Nanobody substitutions against ribosomal protein bL21

An exposed set of β-strands poses a mixed chemical problem for a binder. Greasy side chains lie beside polar ones and beside backbone groups that can bond to water, so covering the first kind means accommodating the others. The site considered here, on large ribosomal subunit protein bL21 from Helicobacter pylori, is such a surface, and the binder is a nanobody (VHH). All the structures and binding effects described are computed, and it would take experiments to confirm them.

Target sequence: MSYAIFKHGGKQYKVVEGDIVLLDKMNKEPKALVELVEVLAVSKEGKLSCGKPFVNGAKIEAEVINEGRSKKVITFKKRRRKDSKTKRGFRRDFTRVRITKIVA

Starting nanobody: EVQLVESGGGLVQPGGSLTLSCAASGSVSNILLTAWYRQAPGKKRELVAGIFDLGFTVYMDSVKGRFTISRDNAKNSVYLQMNSLRAEDTAVYYCAAILERGGEWKFYWGQGTLVTVSS

This is the structural model for those sequences.
């Protein structure tokens, strides 16, 4: 089974073809085709490759399903006094995609 | 600057086990990937296993299920547990690290540790 690890929005994702993943918002319409080129590692047909840091010639093809906002994320604070303004939790915008093809 | 020192290699019989260690020293922040490569005589150096900063692991197919890569951040060390060793696993094993320094990606190698699997 082929898999890949890629970087998007400062995050890493490990995926196989067919996976549905939530990526940082890309501002794309449903059915849009996107390519993810920051591929850190790929395993395909028994061959494992890692990039330095990106694997040359590798890409991940995906299809946008929709976009939305995730639920609130409340961060834990360890300090007794507040040095920043944290008035409420925040939500992260996402683009939901289906991974259609891992190209290596 | 970063230095990588491998240890744990040696002679072992088929079916045996070894644990390789890779200790990193120096300015070891911002490591993206620590990996084990190996090179048998007359062959290209090949990626065996890797562990990314966020914990994802990768393995070459022939070692999956037999080898386990792990990390101890408190000791700046990465380990390769090798079980069910076969003669084909005989090679010099190298630790490698990819990190960012000064906006550029840097790749560092250790000097290698020899693993011999032989009756």
């Amino acid at each position: 089974m082929s898999y890949a690890i890629f970087k998007h929005g400062g995050k890493q994702y490990k995926v196989v073809e067919g996976d549905i993943v939530l990526l940082d918002k890309m501002n794309k319409e449903p059915k849009a085709l996107v390519e993810l080129v920051e591929v850190l590692a790929v395993s395909k047909e028994g061959k494992l490759s890692c990039g330095k840091p990106f694997v040359n010639g590798a890409k991940i093809e995906a299809e946008v399903i929709n976009e939305g906002r995730s639920k609130k994320v409340i961060t834990f604070k360890k300090r007794r006094r507040k040095d920043s303004k944290t008035k409420r939790g925040f939500r992260r915008d996402f683009t939901r995609v289906r991974i259609t093809k891992i190209v290596a | 600057e970063v230095q990588l020192v491998e240890s744990g290699g040696g002679l072992v019989q088929p079916g045996g086990s070894l644990t390789l260690s890779c200790a990193a020293s120096g300015s070891v922040s911002n490591i993206l990937l620590t990996a084990w490569y190996r090179q048998a005589p007359g062959k290209k150096r090949e990626l065996v296993a890797g562990i990314f900063d966020l914990g994802f692991t990768v393995y070459m197919d022939s070692v999956k299920g037999r080898f386990t890569i792990s990390r101890d951040n408190a000791k700046n060390s990465v380990y390769l547990q090798m079980n069910s060793l076969r003669a084909e696993d005989t090679a010099v094993y190298y630790c490698a690290a990819i990190l960012e320094r000064g906006g550029e990606w840097k790749f560092y190698w250790g000097q290698g540790t020899l693993v011999t699997v032989s009756s």

Residues are numbered sequentially along each chain, not by an antibody scheme. The target's strands present nonpolar I5, L40, A41, L48 and C50 alongside Y3, Q12, Y13 and K14, while its loops contribute G46, G51, K52 and P53. The nanobody's CDR2 loop lies across target Y3, I5, Q12 and K14. Its CDR1 meets target L40 and C50, its CDR3 reaches target K52 and P53, and its framework touches target G46, L48 and C50. Every substitution is in the nanobody. Each trial is built on the best design so far and compared with it, and substitutions are carried forward only when the prediction improves.

Trial 1. D53H replaces a CDR2 aspartate that forms a hydrogen bond with target Q12. Predicted binding is weaker, and D53 stays. The variant cannot be placed reliably on the target, so the histidine's contacts are unknown. Histidine can form hydrogen bonds too, but its ring is bulkier and holds its polar atoms in different places, which may suit the approach to Q12 poorly.

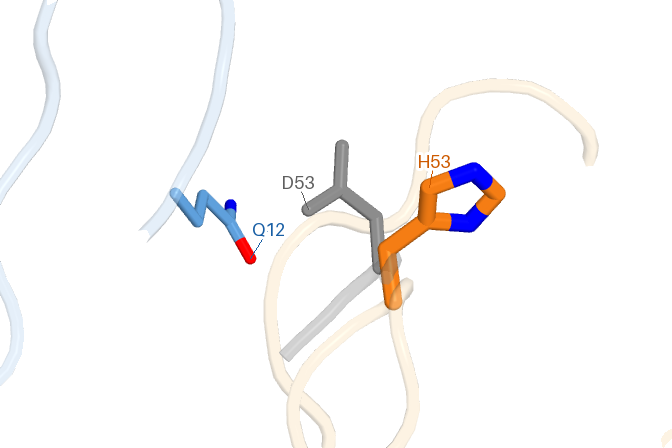
D53H beside target Q12, with the old side chain in gray, the new one in orange and the target residue in blue. Throughout, dashed lines are the polar contacts of just the one model drawn; the description keeps to bonds found in a majority of the models.

Trial 2. D53H/F56Y combines the same change at the partner of target Q12 with a hydroxyl on CDR2 residue F56, whose ring rests against target I5, Q12 and K14. The pair is computed to be unfavorable and is dropped. No dependable bound arrangement emerges. Since D53H is unfavorable alone, it could account for the result, and all that can be said of the tyrosine here is that it does not rescue the histidine.

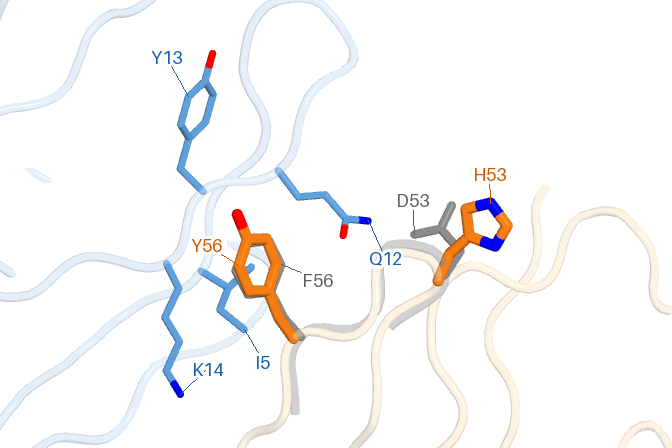
D53H/F56Y with target I5, Q12, Y13 and K14.

Trial 3. V58Y/I98Q enlarges a CDR2 valine that sits against target Y3 and L48, and puts an amide in place of a CDR3 isoleucine touching target K52. The modelled interaction gets much weaker, so neither substitution is kept. The complex is too uncertain for new contacts to be assigned. Crowding at position 58 and a loss of nonpolar surface at position 98 are both plausible, but this trial cannot separate them.

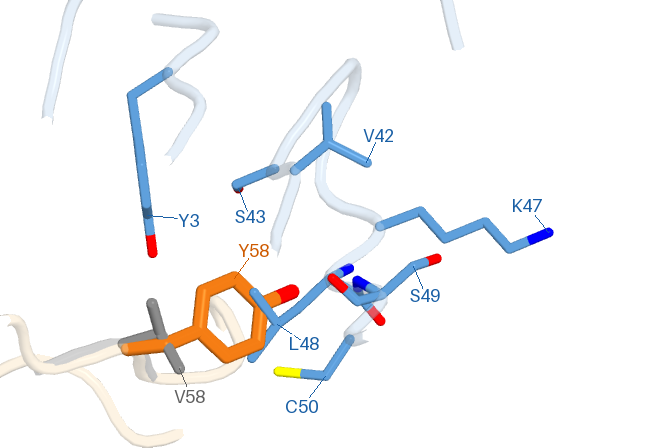
V58Y, with the variant laid onto the earlier design's pose, near target Y3, S43, L48 and C50.

Trial 4. V58Y alone changes the valine next to target Y3 and L48 while leaving nanobody I98 in place. It is predicted to be strongly deleterious, and the starting sequence remains the best design so far. Again there is no trustworthy picture of the complex. The tyrosine is enough to cause a large setback without I98Q, probably because a space that suits a short, branched side chain cannot take a long aromatic one.

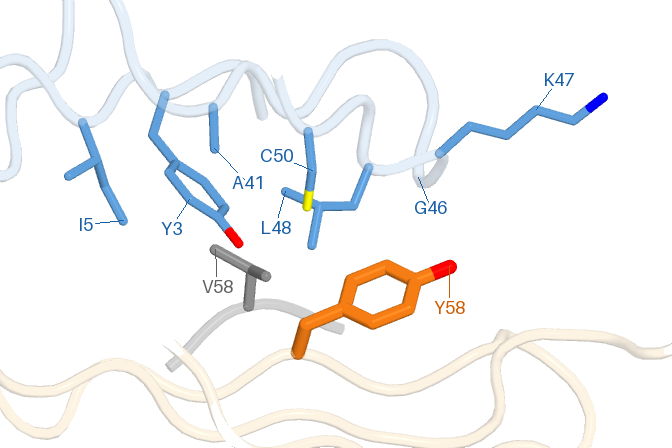
V58Y among target Y3, I5, A41, L48 and C50.

Trial 5. F56R exchanges the phenyl ring lying on target I5, Q12 and K14 for a flexible, positively charged side chain. This is expected to hurt badly, and it is not carried forward. The arginine's position is unresolved, but general chemistry suggests a reason. Its charge would be poorly solvated beside the hydrocarbon of I5 and could be repelled by the like charge of K14.

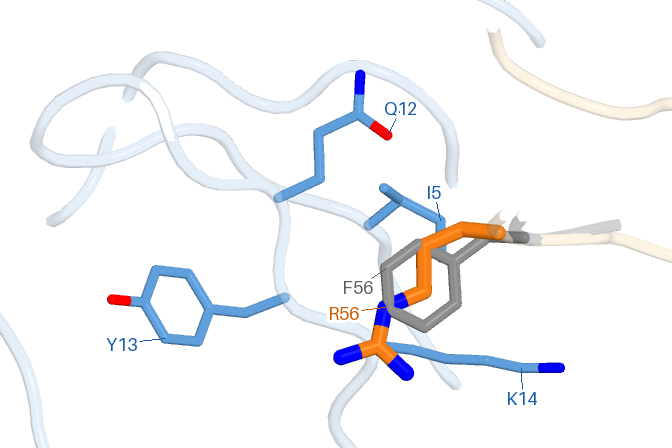
F56R with target I5, Q12, Y13 and K14.

Trial 6. F52L puts leucine in place of a CDR2 phenylalanine that contacts target I5, L40 and A41. Predicted binding is stronger, and this variant becomes the best design so far. Nanobody L52 still touches I5 and L40 but no longer reaches A41, so added contact does not explain the gain. A smaller side chain that is still nonpolar may fit this patch with less strain and let the surrounding loop settle more comfortably.

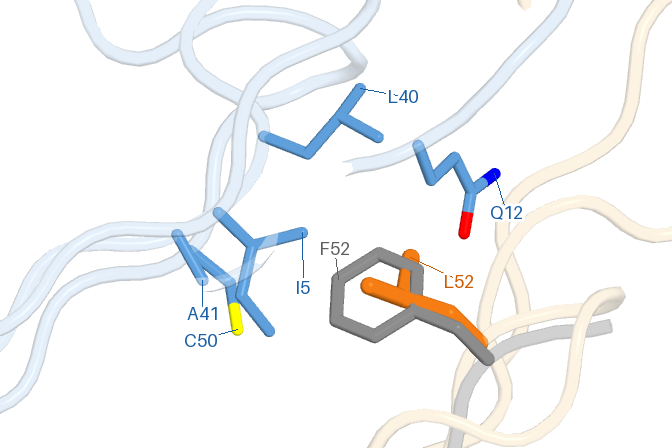
F52L among target I5, Q12, L40, A41 and C50.

Trial 7. L33G/L54Y removes the CDR1 side chain that meets target C50 and gives an aromatic ring to a CDR2 position that leans on target Q12. Together they are computed to be highly unfavorable, and both leucines are retained. The prediction does not settle on a credible binding mode. Glycine could leave C50 uncovered and loosen CDR1, while tyrosine could crowd Q12, and either or both may be responsible.

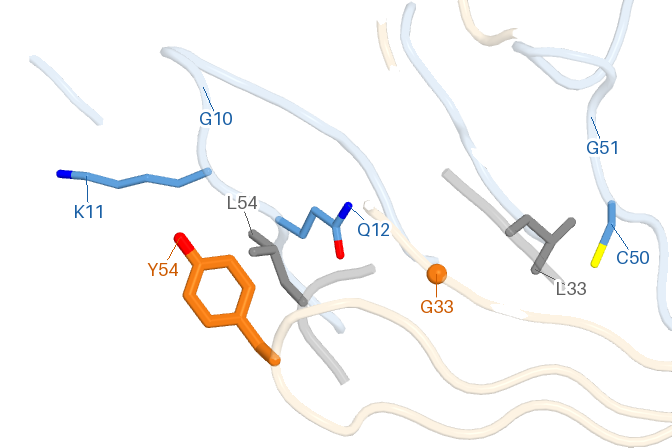
L33G/L54Y with target G10, K11, Q12, C50 and G51.

Trial 8. F56Y, now on its own, adds a hydroxyl to a ring that touches target I5, Q12, Y13 and K14 in the best design so far. The modelled interaction gets weaker, and the substitution is discarded. Tyrosine touches the same target residues, so the contacts do not explain the loss. One possibility is that the hydroxyl gives up some of its water without finding a hydrogen-bond partner in return.

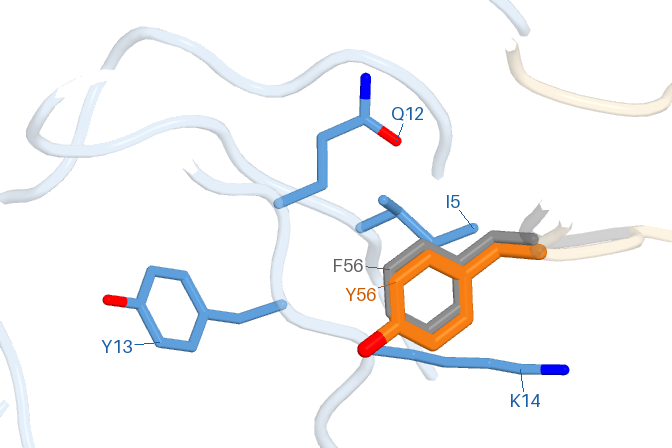
F56Y beside target I5, Q12, Y13 and K14.

Trial 9. F56I/F107Y makes the side chain over target I5, Q12, Y13 and K14 aliphatic, and adds a hydroxyl to a CDR3 phenylalanine lying against target K52. The combination is predicted to be beneficial and joins F52L in the best design so far. Both new residues keep their predecessors' partners, but contacts shift elsewhere. Nanobody L52 now reaches target Q12, nanobody W105 meets target K52, and the backbones of nanobody D61 and target G46 form a hydrogen bond, while nanobody I98 loses its contact with K52. This suggests a small reseating of the whole binder, although the trial cannot show which substitution causes it.

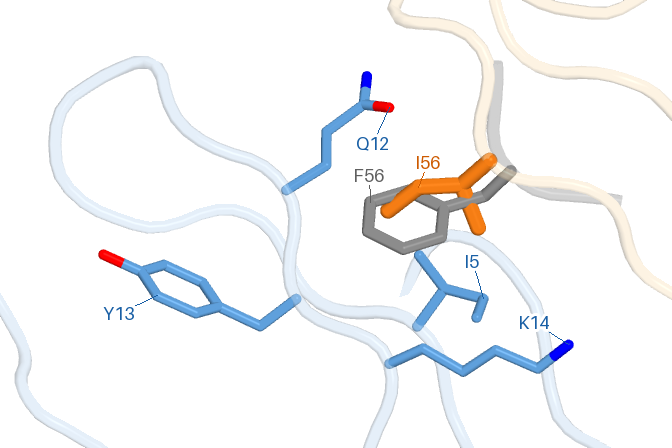
F56I with target I5, Q12, Y13 and K14.

Trial 10. V58W/Y107V places tryptophan where valine now nestles among target Y3, I5 and L48, and shrinks the aromatic residue beside target K52. Predicted binding is far weaker, so both substitutions are rejected. No reliable contacts can be read from this variant. The result with V58Y makes excess bulk at position 58 a likely cause, though losing the ring at position 107 may carry its own cost.

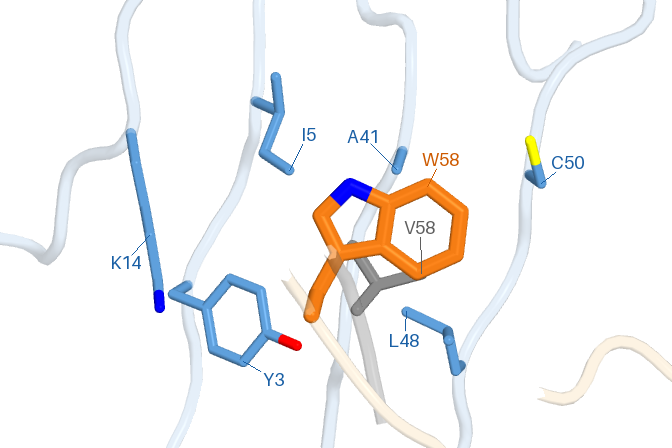
V58W among target Y3, I5, K14, A41, L48 and C50.

Trial 11. L33V/I56V shortens both the leucine on target C50 and the isoleucine on target I5, Q12, Y13 and K14. Although each loses only one carbon, the pair is expected to hurt greatly and is not kept. The nanobody's placement becomes uncertain. Valine at position 33 branches closer to the backbone than leucine and may fall short of C50, while valine at position 56 may cover less of the strands. This trial alone does not tell which matters.

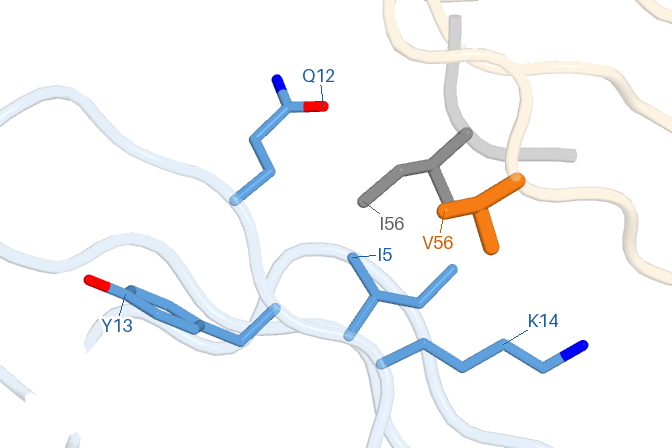
I56V beside target I5, Q12, Y13 and K14.

Trial 12. L32Q introduces an amide at a CDR1 leucine that began next to target L40 and now touches target P53. The substitution is computed to be unfavorable, and L32 stays. The glutamine remains against P53 and forms a hydrogen bond to its backbone, but nanobody L52 loses contact with target Q12, and nanobody I56 with target Y13. The new bond apparently does not repay the cost of taking an amide out of water or of disturbing CDR2. A hydrogen bond has to be judged together with what changes around it.

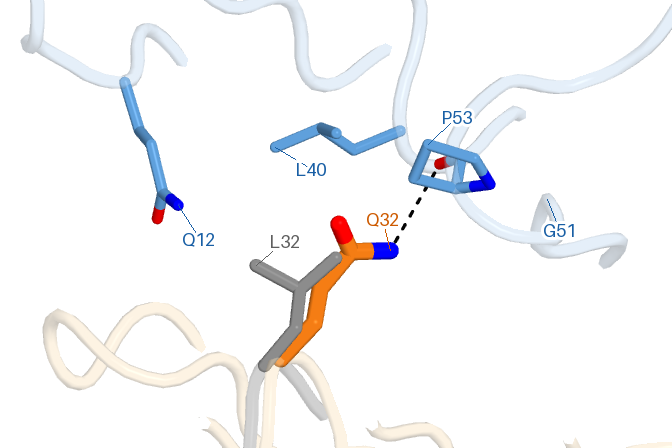
L32Q with target Q12, L40, G51 and P53.

Trial 13. I98L moves the branch point of a CDR3 side chain that now only grazes target C50 and G51. The modelled interaction gets stronger, and I98L is added to the best design so far. The leucine lies against target K52 and P53, and nanobody Y107 gains a hydrogen bond to the backbone of target G51, although nanobody L32 parts from P53. Because leucine and isoleucine are isomers, shape is the likely explanation. Branching farther from the backbone may bring the methyl groups to the proline ring and the hydrocarbon stem of the lysine.

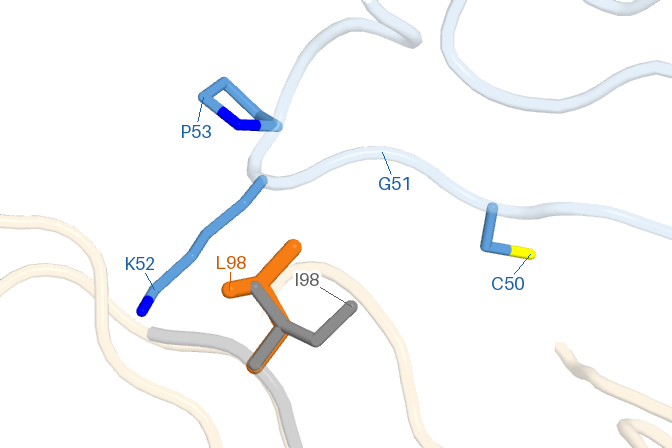
I98L with target C50, G51, K52 and P53.

Trial 14. Y107F removes the hydroxyl from the tyrosine that bonds to the backbone of target G51 and rests on target K52. The change is predicted to be neutral, so Y107 is retained. Phenylalanine loses the hydrogen bond, stays against K52 and also touches target C50. The bond may be worth little more than one made to water, or the new contact may offset its loss. This also hints that F56I supplied the gain in trial 9, though the surrounding design has since changed.

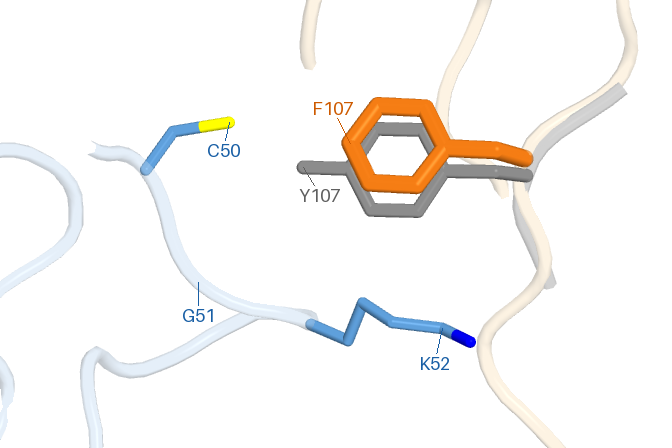
Y107F beside target C50, G51 and K52.

Trial 15. D53N turns the aspartate that bonds to target Q12 into an uncharged amide of nearly the same shape. Predicted binding is about the same, and D53 remains. Asparagine preserves the hydrogen bond to Q12. Taken with D53H, this suggests that the position needs a compact polar group with suitable geometry and that the negative charge is dispensable.

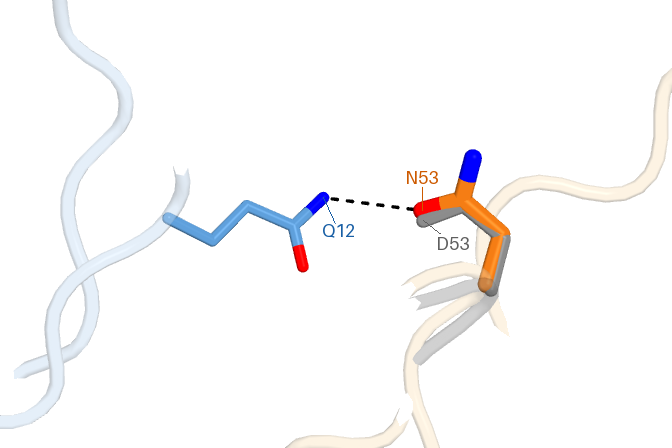
D53N beside target Q12.

Trial 16. L52H puts an imidazole ring where leucine contacts target I5, Q12 and L40. It is predicted to be severely deleterious, and the leucine is kept. The variant has no well-defined position on the target. Histidine's polar nitrogens would probably be hard to satisfy against I5 and L40. Of the side chains seen here, the predictions prefer the aliphatic one to either flat ring.

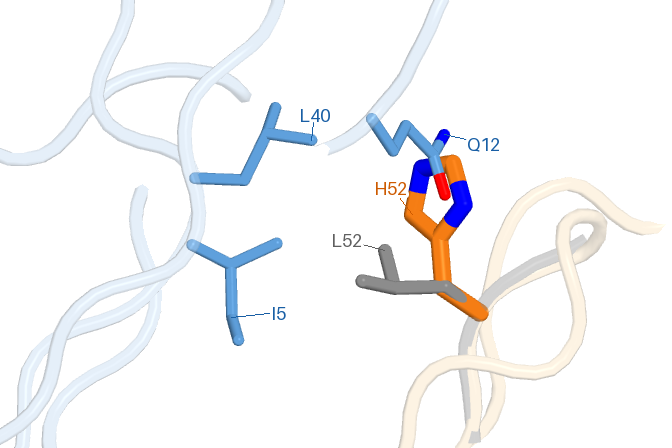
L52H, with the variant laid onto the earlier design's pose, near target I5, Q12 and L40.

Trial 17. Y59K replaces a CDR2 tyrosine whose backbone forms a hydrogen bond with target Y3. The modelled interaction is essentially unchanged in strength, and the substitution is not adopted. Lysine makes the same backbone bond, while the one between nanobody D61 and target G46 disappears. A contact made through the main chain can survive a very different side chain, which probably explains the tolerance.

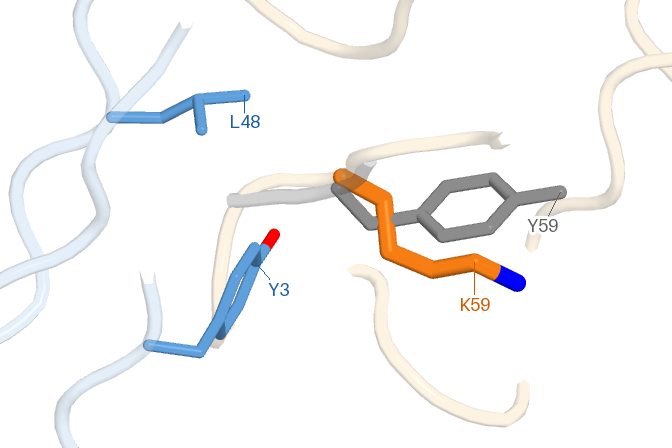
Y59K with target Y3 and L48.

Trial 18. I56V by itself trims a carbon from the isoleucine touching target I5, Q12, Y13 and K14. It is expected neither to help nor to hurt appreciably, so I56 stays. Valine keeps I5 and K14 but loses Q12 and Y13, suggesting that those lost contacts add little. The result also points to L33V as the likely source of the large loss in trial 11, although that substitution is never tested alone and the two could act together.

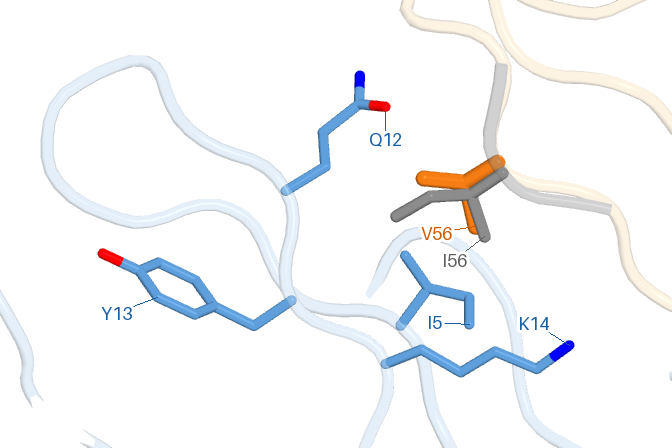
I56V with target I5, Q12, Y13 and K14.

The best design overall is the one from trial 13, which carries F52L/F56I/I98L/F107Y. Its predicted binding is far stronger than that of the starting nanobody, and its interface is modelled with confidence.

Final nanobody: EVQLVESGGGLVQPGGSLTLSCAASGSVSNILLTAWYRQAPGKKRELVAGILDLGITVYMDSVKGRFTISRDNAKNSVYLQMNSLRAEDTAVYYCAALLERGGEWKYYWGQGTLVTVSS

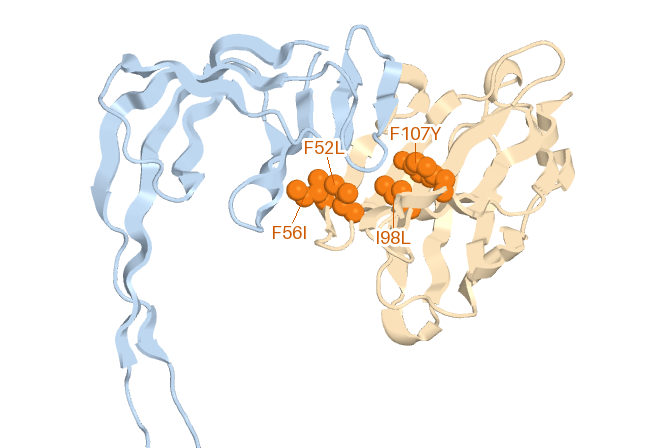
The whole final complex, with the target in pale blue, the nanobody in pale orange and the side chains that differ from the start as orange spheres.

On this target, the predictions favor compact aliphatic side chains against the strands. In the nanobody's CDR2, that means leucine at position 52 against target I5 and L40, isoleucine or valine at position 56 against target I5 and K14, and valine at position 58 among target Y3, I5 and L48. Aspartate or asparagine at position 53 supplies a hydrogen bond to target Q12. Nanobody T57, Y59 and D61 add backbone hydrogen bonds to target K14, Y3 and G46, respectively. Leucine appears worth keeping at nanobody position 33, over target C50.

At the target loop bearing K52 and P53, the predictions favor leucine at nanobody position 98 and accept either tyrosine or phenylalanine at position 107. Nanobody L47, L54 and W105 also contribute contacts, but no trial isolates their importance. The changes to avoid in the nanobody, as far as the predictions go, are a large aromatic ring at position 58, histidine at 52 or 53, arginine or tyrosine at 56, glutamine at 32 and probably a shorter side chain at 33. Throughout, a well-fitted nonpolar shape is expected to help more than added bulk or an extra hydrogen bond.